Engineer: The target is a polyhydroxyalkanoic acid system protein from Bradymonadales: MSDISIKRPHGMNTEEAKAKVHGIVADIEGEFPSLVNNISWNDDKSHAKVKGKGFTGQFQVTDSDVMIDIDLSLFARPFKGKVEERIVSRMSEYFG

The starting antibody Fv is: VH: QITLKESGPTLVKPTQTLTLTCTVSGFSLTDTLIHWIRQPPGKALEWLGVIYNPRFILYNAAFMSRLTITKDNSKNQVVLTMNNMDPVDTATYYCARLRFEYLDLDYWGQGTLVTVSS VL: DIQMTQSPSSLSASVGDRVTITCKASQDIEDNLAWYQQKPGKAPKLLIYDATKRFTGVPDRFSGSGYGTDFTFTISSLQPEDIATYFCQQDGKAPWTFGQGTKLEIK

Folding the sequences together gives this model.
């Protein structure tokens, strides 16, 4: 089970939801360039895998939901609340 | 300016308890992990442990039975207590910070030499 | 515990020389390796993190390479201010462990 697991209905068409998730991932990469090492999207851009120092993450978009799963290394786990709060804040900015 | 400074006794007798204080300035201690590391003369650095808050404290198993680390955010202080000191514990003791944005030890104190002898 | 073995233990070189220091981990640590510079009477300074990335403000002459168990630290053109002891450190698994250090001197 992931350290952080968020599932939220998006209430829009899937392509619009994908664009919003793409924006969230890009903002995170831009804000923490020293931590984010790699972002890998699948062909239809419904799934991003993010690898960084101290964490791995997955951002997924279905026809109905946005799903985010983050695993933290031992020394990153104390920041779980901060990471979760940041992701929730970005979700609210993009999805309301 | 970011600083960490270790303070406490420089001479301790065998069997006594060592208490060292790491005093920080220039950053918020609340959102920071503080590590304790020591360096015996002429030997490699040894990681002792880390504190974030009372629910996240981790000790090196080799020292675990003798160590306590506490943190007081309002005083900008982290305290290392090490019981039952022995001459082999003679070392320079450092505190160092780890913050979220980097997850590495980016700033260290200058260290304090503690000599354990009768 | 993961043992970190550095070589050489000491090294003497001239200004302008290329200097190479190696560090070997007793277990696979991927890229979870840092390099520090420590001058006499001073605390260590972080130079390289994640095996290859230079920390903020670190000159281009310092570099790191490696993955898994075998790691290399290089100073491409030695400067007089580079006299120090250099340590590797693994940060992949607790307890964090350090190499014994390499003392670098200028001829």
């Amino acid at each position: 089970m992931s350290d952080i697991s968020i599932k939220r209905p998006h209430g829009m068409n899937t392509e619009e939801a994908k664009a919003k998730v793409h924006g969230i991932v890009a903002d995170i990469e831009g804000e923490f360039p020293s931590l984010v090492n790699n972002i890998s999207w699948n062909d239809d851009k419904s799934h991003a895998k993010v690898k960084g120092k101290g964490f791995t993450g997955q951002f997924q978009v279905t026809d109905s939901d946005v799903m985010i799963d983050i695993d933290l290394s031992l020394f990153a786990r104390p920041f779980k609340g901060k990471v979760e709060e940041r992701i929730v804040s970005r979700m609210s900015e993009y999805f309301g | 300016q970011i600083t960490l400074k270790e303070s406490g006794p420089t001479l301790v007798k065998p069997t006594q308890t060592l208490t060292l204080t790491c005093t920080v300035s220039g950053f918020s201690l609340t959102d920071t992990l503080i590590h304790w590391i020591r360096q015996p003369p002429g030997k490699a650095l040894e990681w002792l442990g880390v504190i974030y808050n009372p629910r996240f404290i981790l000790y090196n198993a080799a020292f675990m039975s003798r160590l306590t680390i506490t943190k007081d955010n309002s005083k900008n202080q982290v305290v290392l207590t090490m019981n039952n000191m022995d001459p082999v514990d003679t070392a320079t003791y450092y505190c160092a910070r780890l913050r979220f944005e980097y997850l590495d030890l980016d700033y260290w104190g200058q260290g304090t030499l503690v000599t354990v002898s009768s | 515990d993961i043992q970190m073995t550095q070589s050489p233990s000491s090294l003497s070189a001239s200004v302008g020389d290329r200097v190479t220091i190696t560090c070997k981990a007793s277990q696979d640590i991927e890229d979870n390796l840092a390099w520090y510079q420590q001058k006499p009477g001073k605390a260590p300074k972080l130079l390289i993190y994640d095996a290859t990335k230079r920390f903020t403000g670190v000159p281009d002459r310092f570099s790191g390479s490696g993955y898994g168990t075998d790691f290399t630290f290089t100073i491409s053109s030695l400067q007089p201010e580079d006299i120090a002891t250099y340590f590797c450190q693994q940060d992949g698994k607790a307890p964090w462990t350090f190499g014994q250090g390499t003392k670098l001197e200028i001829k």

With each chain numbered sequentially, what does the site look like?

Analyst: Every structure and binding effect here is computed rather than measured. The heavy chain covers a hydrophobic patch around target Leu74, Phe75, Pro78 and Phe79. Nearby, target Lys53 forms salt bridges with heavy-chain Asp104 and light-chain Asp50 and Asp91. Both chains also reach the target stretch from Phe32 to Asn37.

Engineer: Is the predicted effect of heavy-chain D104L/light-chain A94M on affinity positive, negative, or null?

Analyst: Null, so the starting design remains the reference. Heavy-chain Leu104 rests against target Lys53 but cannot form the aspartate's salt bridge. Light-chain Met94 packs against target Phe75, which alanine only grazes. The changes may offset each other, or both may matter little.

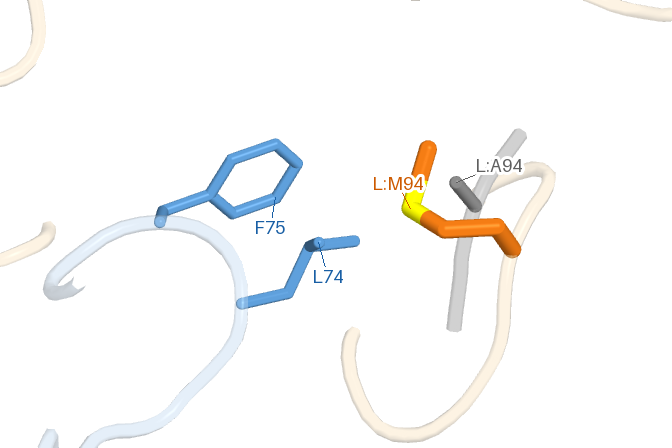
Light-chain A94M beside target Leu74 and Phe75, with the old side chain gray, the new one orange and target residues blue. These views use one predicted model apiece and draw its polar contacts as dashes; the text follows the consensus of the predictions, so the two can differ.

Engineer: Is light-chain K53H/D91Y predicted to strengthen or weaken binding?

Analyst: Predicted to weaken it greatly. In the reference, light-chain Lys53 hydrogen-bonds to target Asn37, and light-chain Asp91 pairs with target Lys53. Replacing that acid with a bulky ring may be costly, but this candidate cannot be placed reliably, so its contacts are unknown.

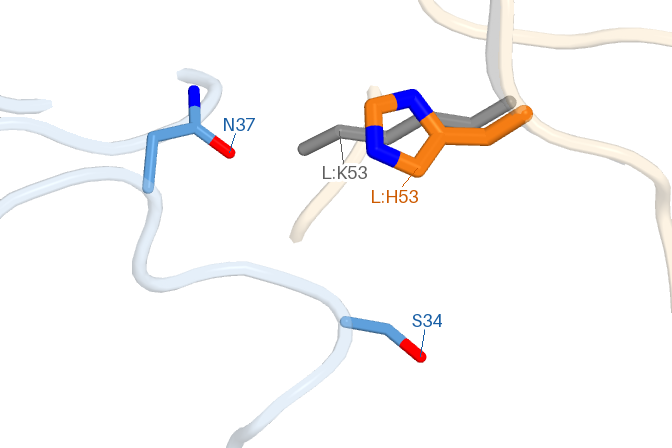
Light-chain K53H, laid onto the reference's pose, near target Ser34 and Asn37.

Engineer: Does light-chain D50R/W96P compromise predicted binding relative to the reference?

Analyst: No, it's an improvement, and it becomes the reference. Light-chain Arg50 gives up the salt bridge to target Lys53 but hydrogen-bonds to target Asn37 and the backbone of Ser34 and Leu35. Arginine's reach and multiple donors plausibly suit those carbonyls. Light-chain Pro96 touches target Phe75, as tryptophan does. Elsewhere, light-chain Glu30 gains a salt bridge to target Lys51, while heavy-chain Asp31 loses its bridge to target Lys82 and light-chain Lys53 its bond to target Asn37. Neither change can take the credit alone.

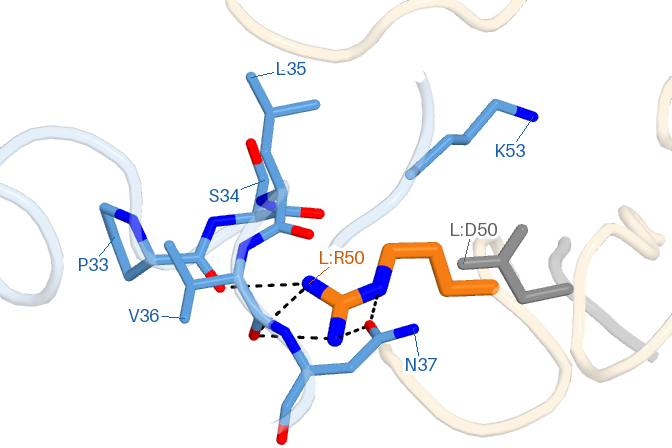
Light-chain D50R beside target Ser34, Leu35, Asn37 and Lys53.

Engineer: Would heavy-chain Y102H make a stronger or a weaker candidate?

Analyst: Neither; predicted binding seems equivalent, and the reference stays. Either ring lies against target Ser34, which suggests that this contact does not require tyrosine.

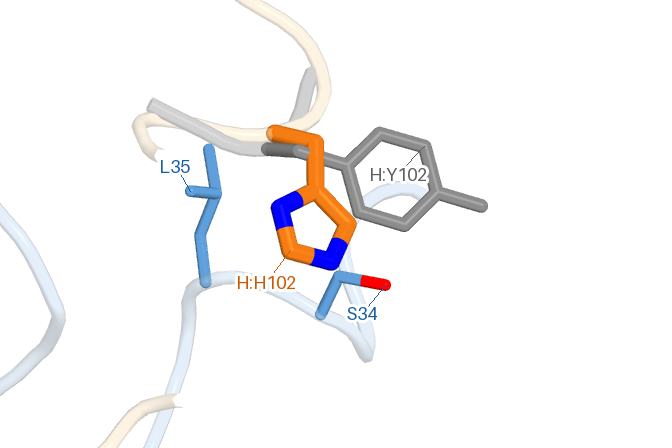
Heavy-chain Y102H next to target Ser34 and Leu35.

Engineer: Would heavy-chain L33V/F56L bind better or worse than the reference?

Analyst: Far worse, by prediction. Heavy-chain Leu33 spans target Phe75, Pro78 and Phe79, whereas valine keeps only Phe79. Heavy-chain Leu56 retains target Pro78 but loses the phenylalanine's contact with Leu74. Shrinking both side chains probably leaves the hydrophobic patch less well covered.

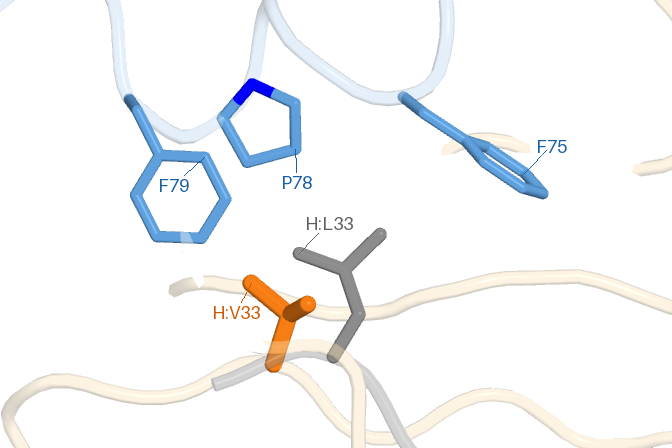
Heavy-chain L33V with target Phe75, Pro78 and Phe79.

Engineer: Is the computed effect of heavy-chain L33V alone positive, negative, or null?

Analyst: Negative, though less so than the pair. Valine reaches target Pro78 and Phe79 but not Phe75, which also loses contact with heavy-chain Trp47. Heavy-chain Leu98 picks up both target phenylalanines, apparently without making up for the shorter side chain.

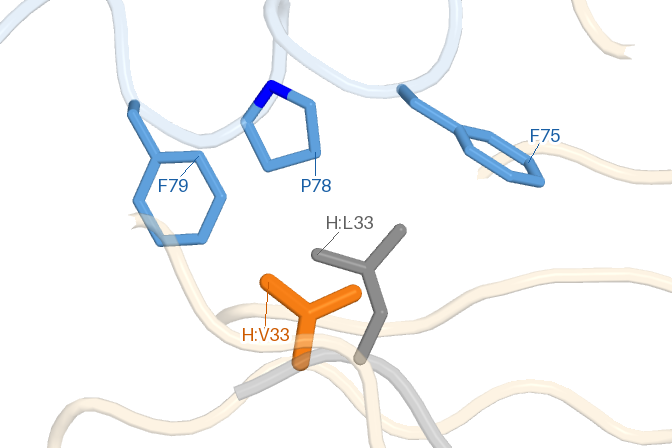
Heavy-chain L33V facing target Phe75, Pro78 and Phe79.

Engineer: Is heavy-chain V50P/L98I predicted to strengthen or weaken binding?

Analyst: Predicted to weaken it sharply. Heavy-chain Ile98 packs against target Phe75 and Phe79, which leucine only brushes, while heavy-chain Pro50 loses valine's faint touch on Phe75. Heavy-chain Leu33 and Trp47 also lose that target ring. Proline may distort the strand supporting this pocket, though the two effects are not separated.

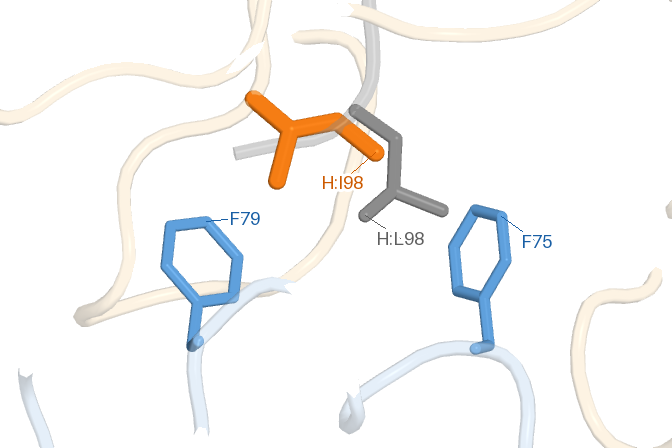
Heavy-chain L98I near target Phe75 and Phe79.

Engineer: Does heavy-chain F56D/light-chain P96N compromise binding?

Analyst: Yes, severely, according to the prediction. In the reference, heavy-chain Phe56 covers target Leu74 and Pro78, and light-chain Pro96 meets target Phe75. Polar replacements probably suit this greasy surface poorly, but there is no trustworthy bound arrangement to confirm that.

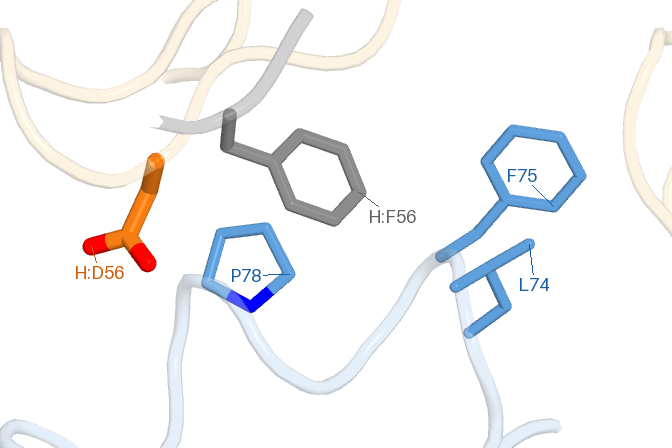
Heavy-chain F56D with target Leu74, Phe75 and Pro78.

Engineer: Would heavy-chain L33W make a stronger or a weaker candidate?

Analyst: Much weaker, it seems from the prediction. Tryptophan keeps leucine's partners and adds a hydrogen bond to the backbone of target Phe75. However, heavy-chain Trp47 loses target Phe75, and heavy-chain Leu103 loses target Ala76 and Phe79. The large ring likely crowds its neighbours off the patch.

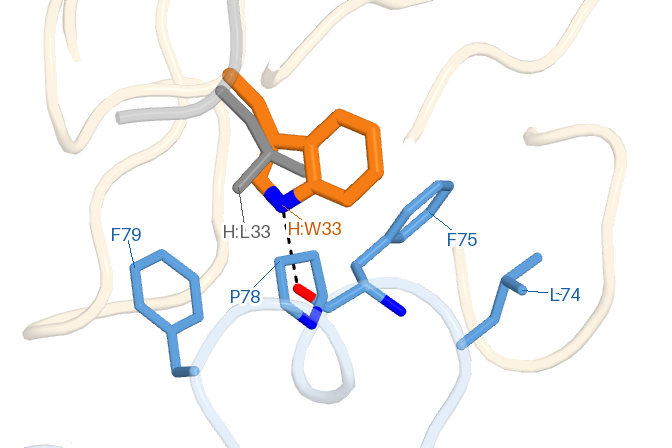
Heavy-chain L33W among target Leu74, Phe75, Pro78 and Phe79.

Engineer: Would heavy-chain H35M/L103Q bind better or worse?

Analyst: Worse than the reference, as modelled. Heavy-chain Met35 keeps histidine's contact with target Phe75. Heavy-chain Gln103 still meets target Leu35, Lys53 and Ala76, but lacks leucine's packing against Phe79 and its backbone hydrogen bond to Lys53. An amide may fit this largely nonpolar spot badly, although the methionine could contribute too.

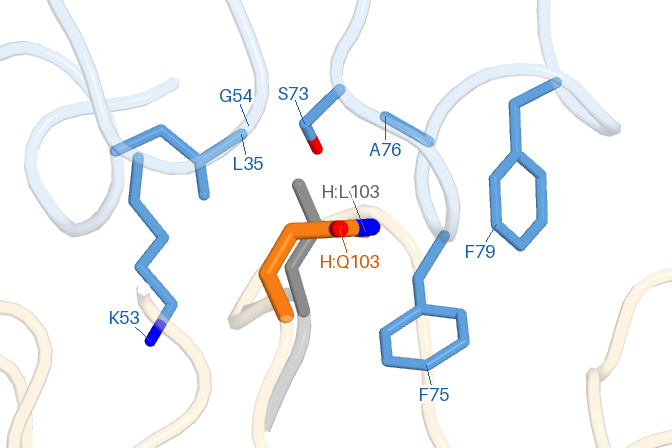
Heavy-chain L103Q amid target Leu35, Lys53, Ala76 and Phe79.

Engineer: Is the predicted effect of heavy-chain Y52R on affinity positive, negative, or null?

Analyst: Strongly negative. Tyrosine lies against target Pro78. Arginine keeps that contact, hydrogen-bonds to the proline's backbone and reaches target Phe79, so the contacts don't explain the drop. Perhaps an aromatic ring suits proline better than a partly buried charge does.

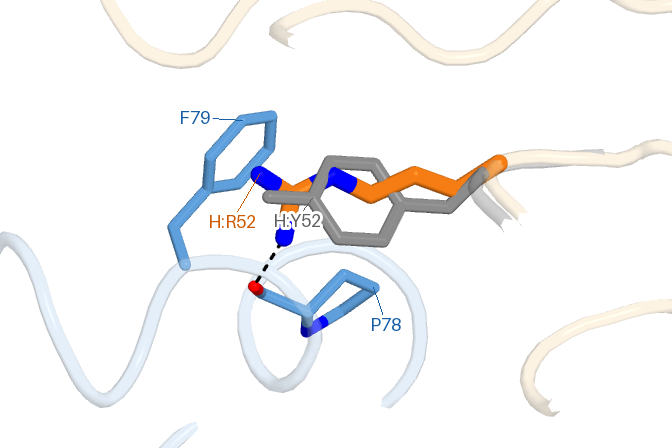
Heavy-chain Y52R beside target Pro78 and Phe79.

Engineer: Is heavy-chain L33F/light-chain K53Y predicted to strengthen or weaken binding?

Analyst: Predicted to weaken it a great deal. Heavy-chain Phe33 meets the same target residues as leucine. Light-chain Lys53 only skims target Pro33 and Ser34, and tyrosine there makes no lasting contact. These small differences leave the result unexplained, though excess bulk at heavy-chain position 33 would agree with the tryptophan candidate.

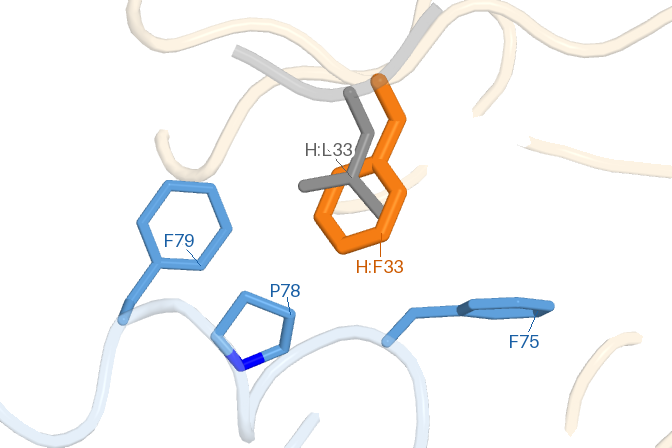
Heavy-chain L33F against target Phe75, Pro78 and Phe79.

Engineer: Does heavy-chain F56L alone compromise binding?

Analyst: Yes, the computed loss is large. Leucine holds target Pro78 but misses Leu74, and a regained salt bridge between heavy-chain Asp31 and target Lys82 does not rescue it. Both earlier candidates lacking heavy-chain Phe56 also fare badly, suggesting that its broad ring matters here.

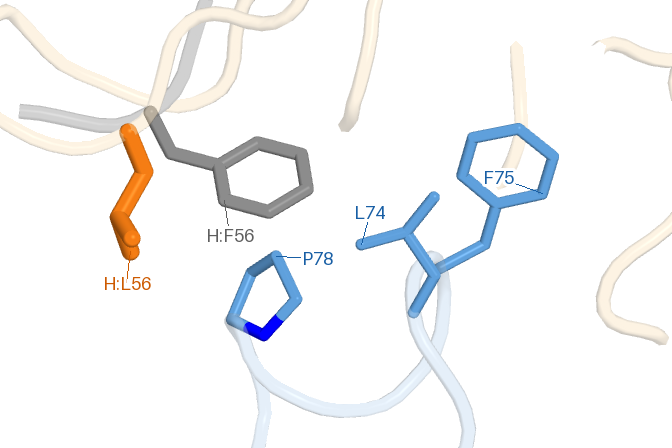
Heavy-chain F56L near target Leu74, Phe75 and Pro78.

Engineer: Would heavy-chain R99T make a stronger or a weaker candidate?

Analyst: Stronger, the prediction suggests, and it becomes the reference. Arginine and threonine both merely graze target Phe79, but neighbouring heavy-chain Leu98 now settles against target Phe75. The benefit may be indirect, through the shape of CDR-H3.

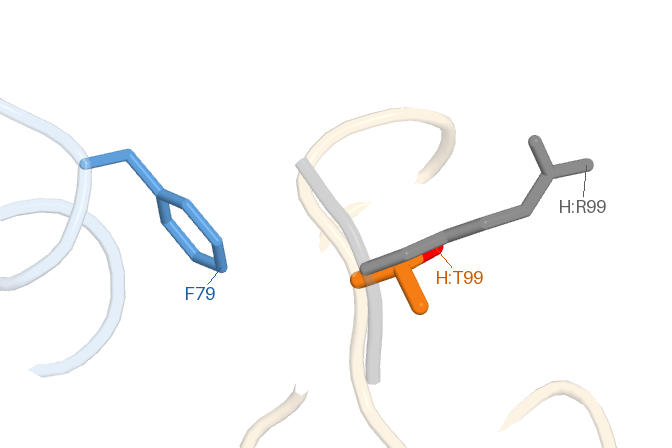
Heavy-chain R99T near target Phe79.

Engineer: Would heavy-chain L58V/F100L bind better or worse than that reference?

Analyst: Better, by prediction, so both changes are kept. Heavy-chain Val58 gives up leucine's contact with target Leu74. Heavy-chain Leu100 keeps target Phe32, Phe79 and Val83 but drops Leu35, while heavy-chain Val50 closes onto target Phe75. Smaller side chains might let the interface seat better, but the contacts do not clearly explain the gain or single out either change.

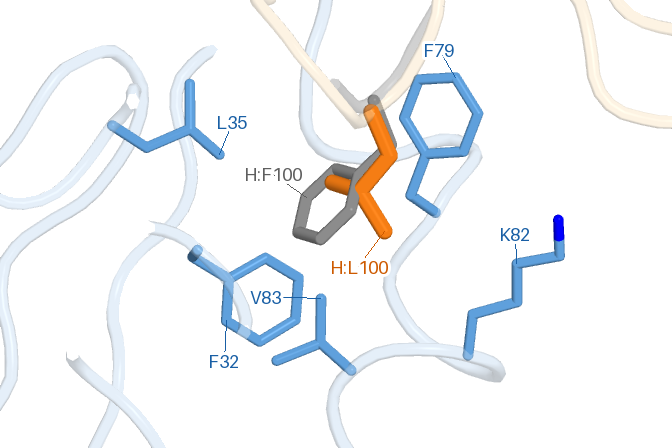
Heavy-chain F100L among target Phe32, Leu35, Phe79 and Val83.

Engineer: Which candidate ranks highest overall?

Analyst: The one carrying light-chain D50R/W96P and heavy-chain L58V/R99T/F100L. It is predicted to bind far better than the start, with a confidently modelled interface.

Its sequence is: VH: QITLKESGPTLVKPTQTLTLTCTVSGFSLTDTLIHWIRQPPGKALEWLGVIYNPRFIVYNAAFMSRLTITKDNSKNQVVLTMNNMDPVDTATYYCARLTLEYLDLDYWGQGTLVTVSS VL: DIQMTQSPSSLSASVGDRVTITCKASQDIEDNLAWYQQKPGKAPKLLIYRATKRFTGVPDRFSGSGYGTDFTFTISSLQPEDIATYFCQQDGKAPPTFGQGTKLEIK

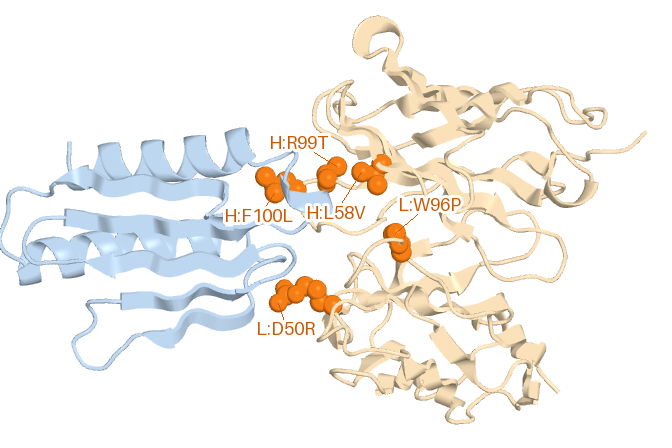
The whole final complex, with the target pale blue, the binder pale orange and side chains that differ from the start as orange spheres.

Engineer: What does this target want from a binder?

Analyst: The predictions favor closely fitted hydrophobic cover over target Leu74, Phe75, Pro78 and Phe79. On the heavy chain, single changes support leucine at 33, tyrosine at 52 and phenylalanine at 56, with threonine preferred to arginine at 99. Leucines at heavy-chain 100 and 103 also appear to suit the site, though that evidence comes from paired changes.

At the polar edge, the favored design places light-chain Arg50 along target Ser34 to Asn37, and keeps heavy-chain Asp104 and light-chain Asp91 paired with target Lys53.

The predictions argue against shrinking or enlarging heavy-chain Leu33, trimming heavy-chain Phe56, or putting charge in place of the aromatics over target Pro78. An extra hydrogen bond is not expected to repay a poorer fit on that patch.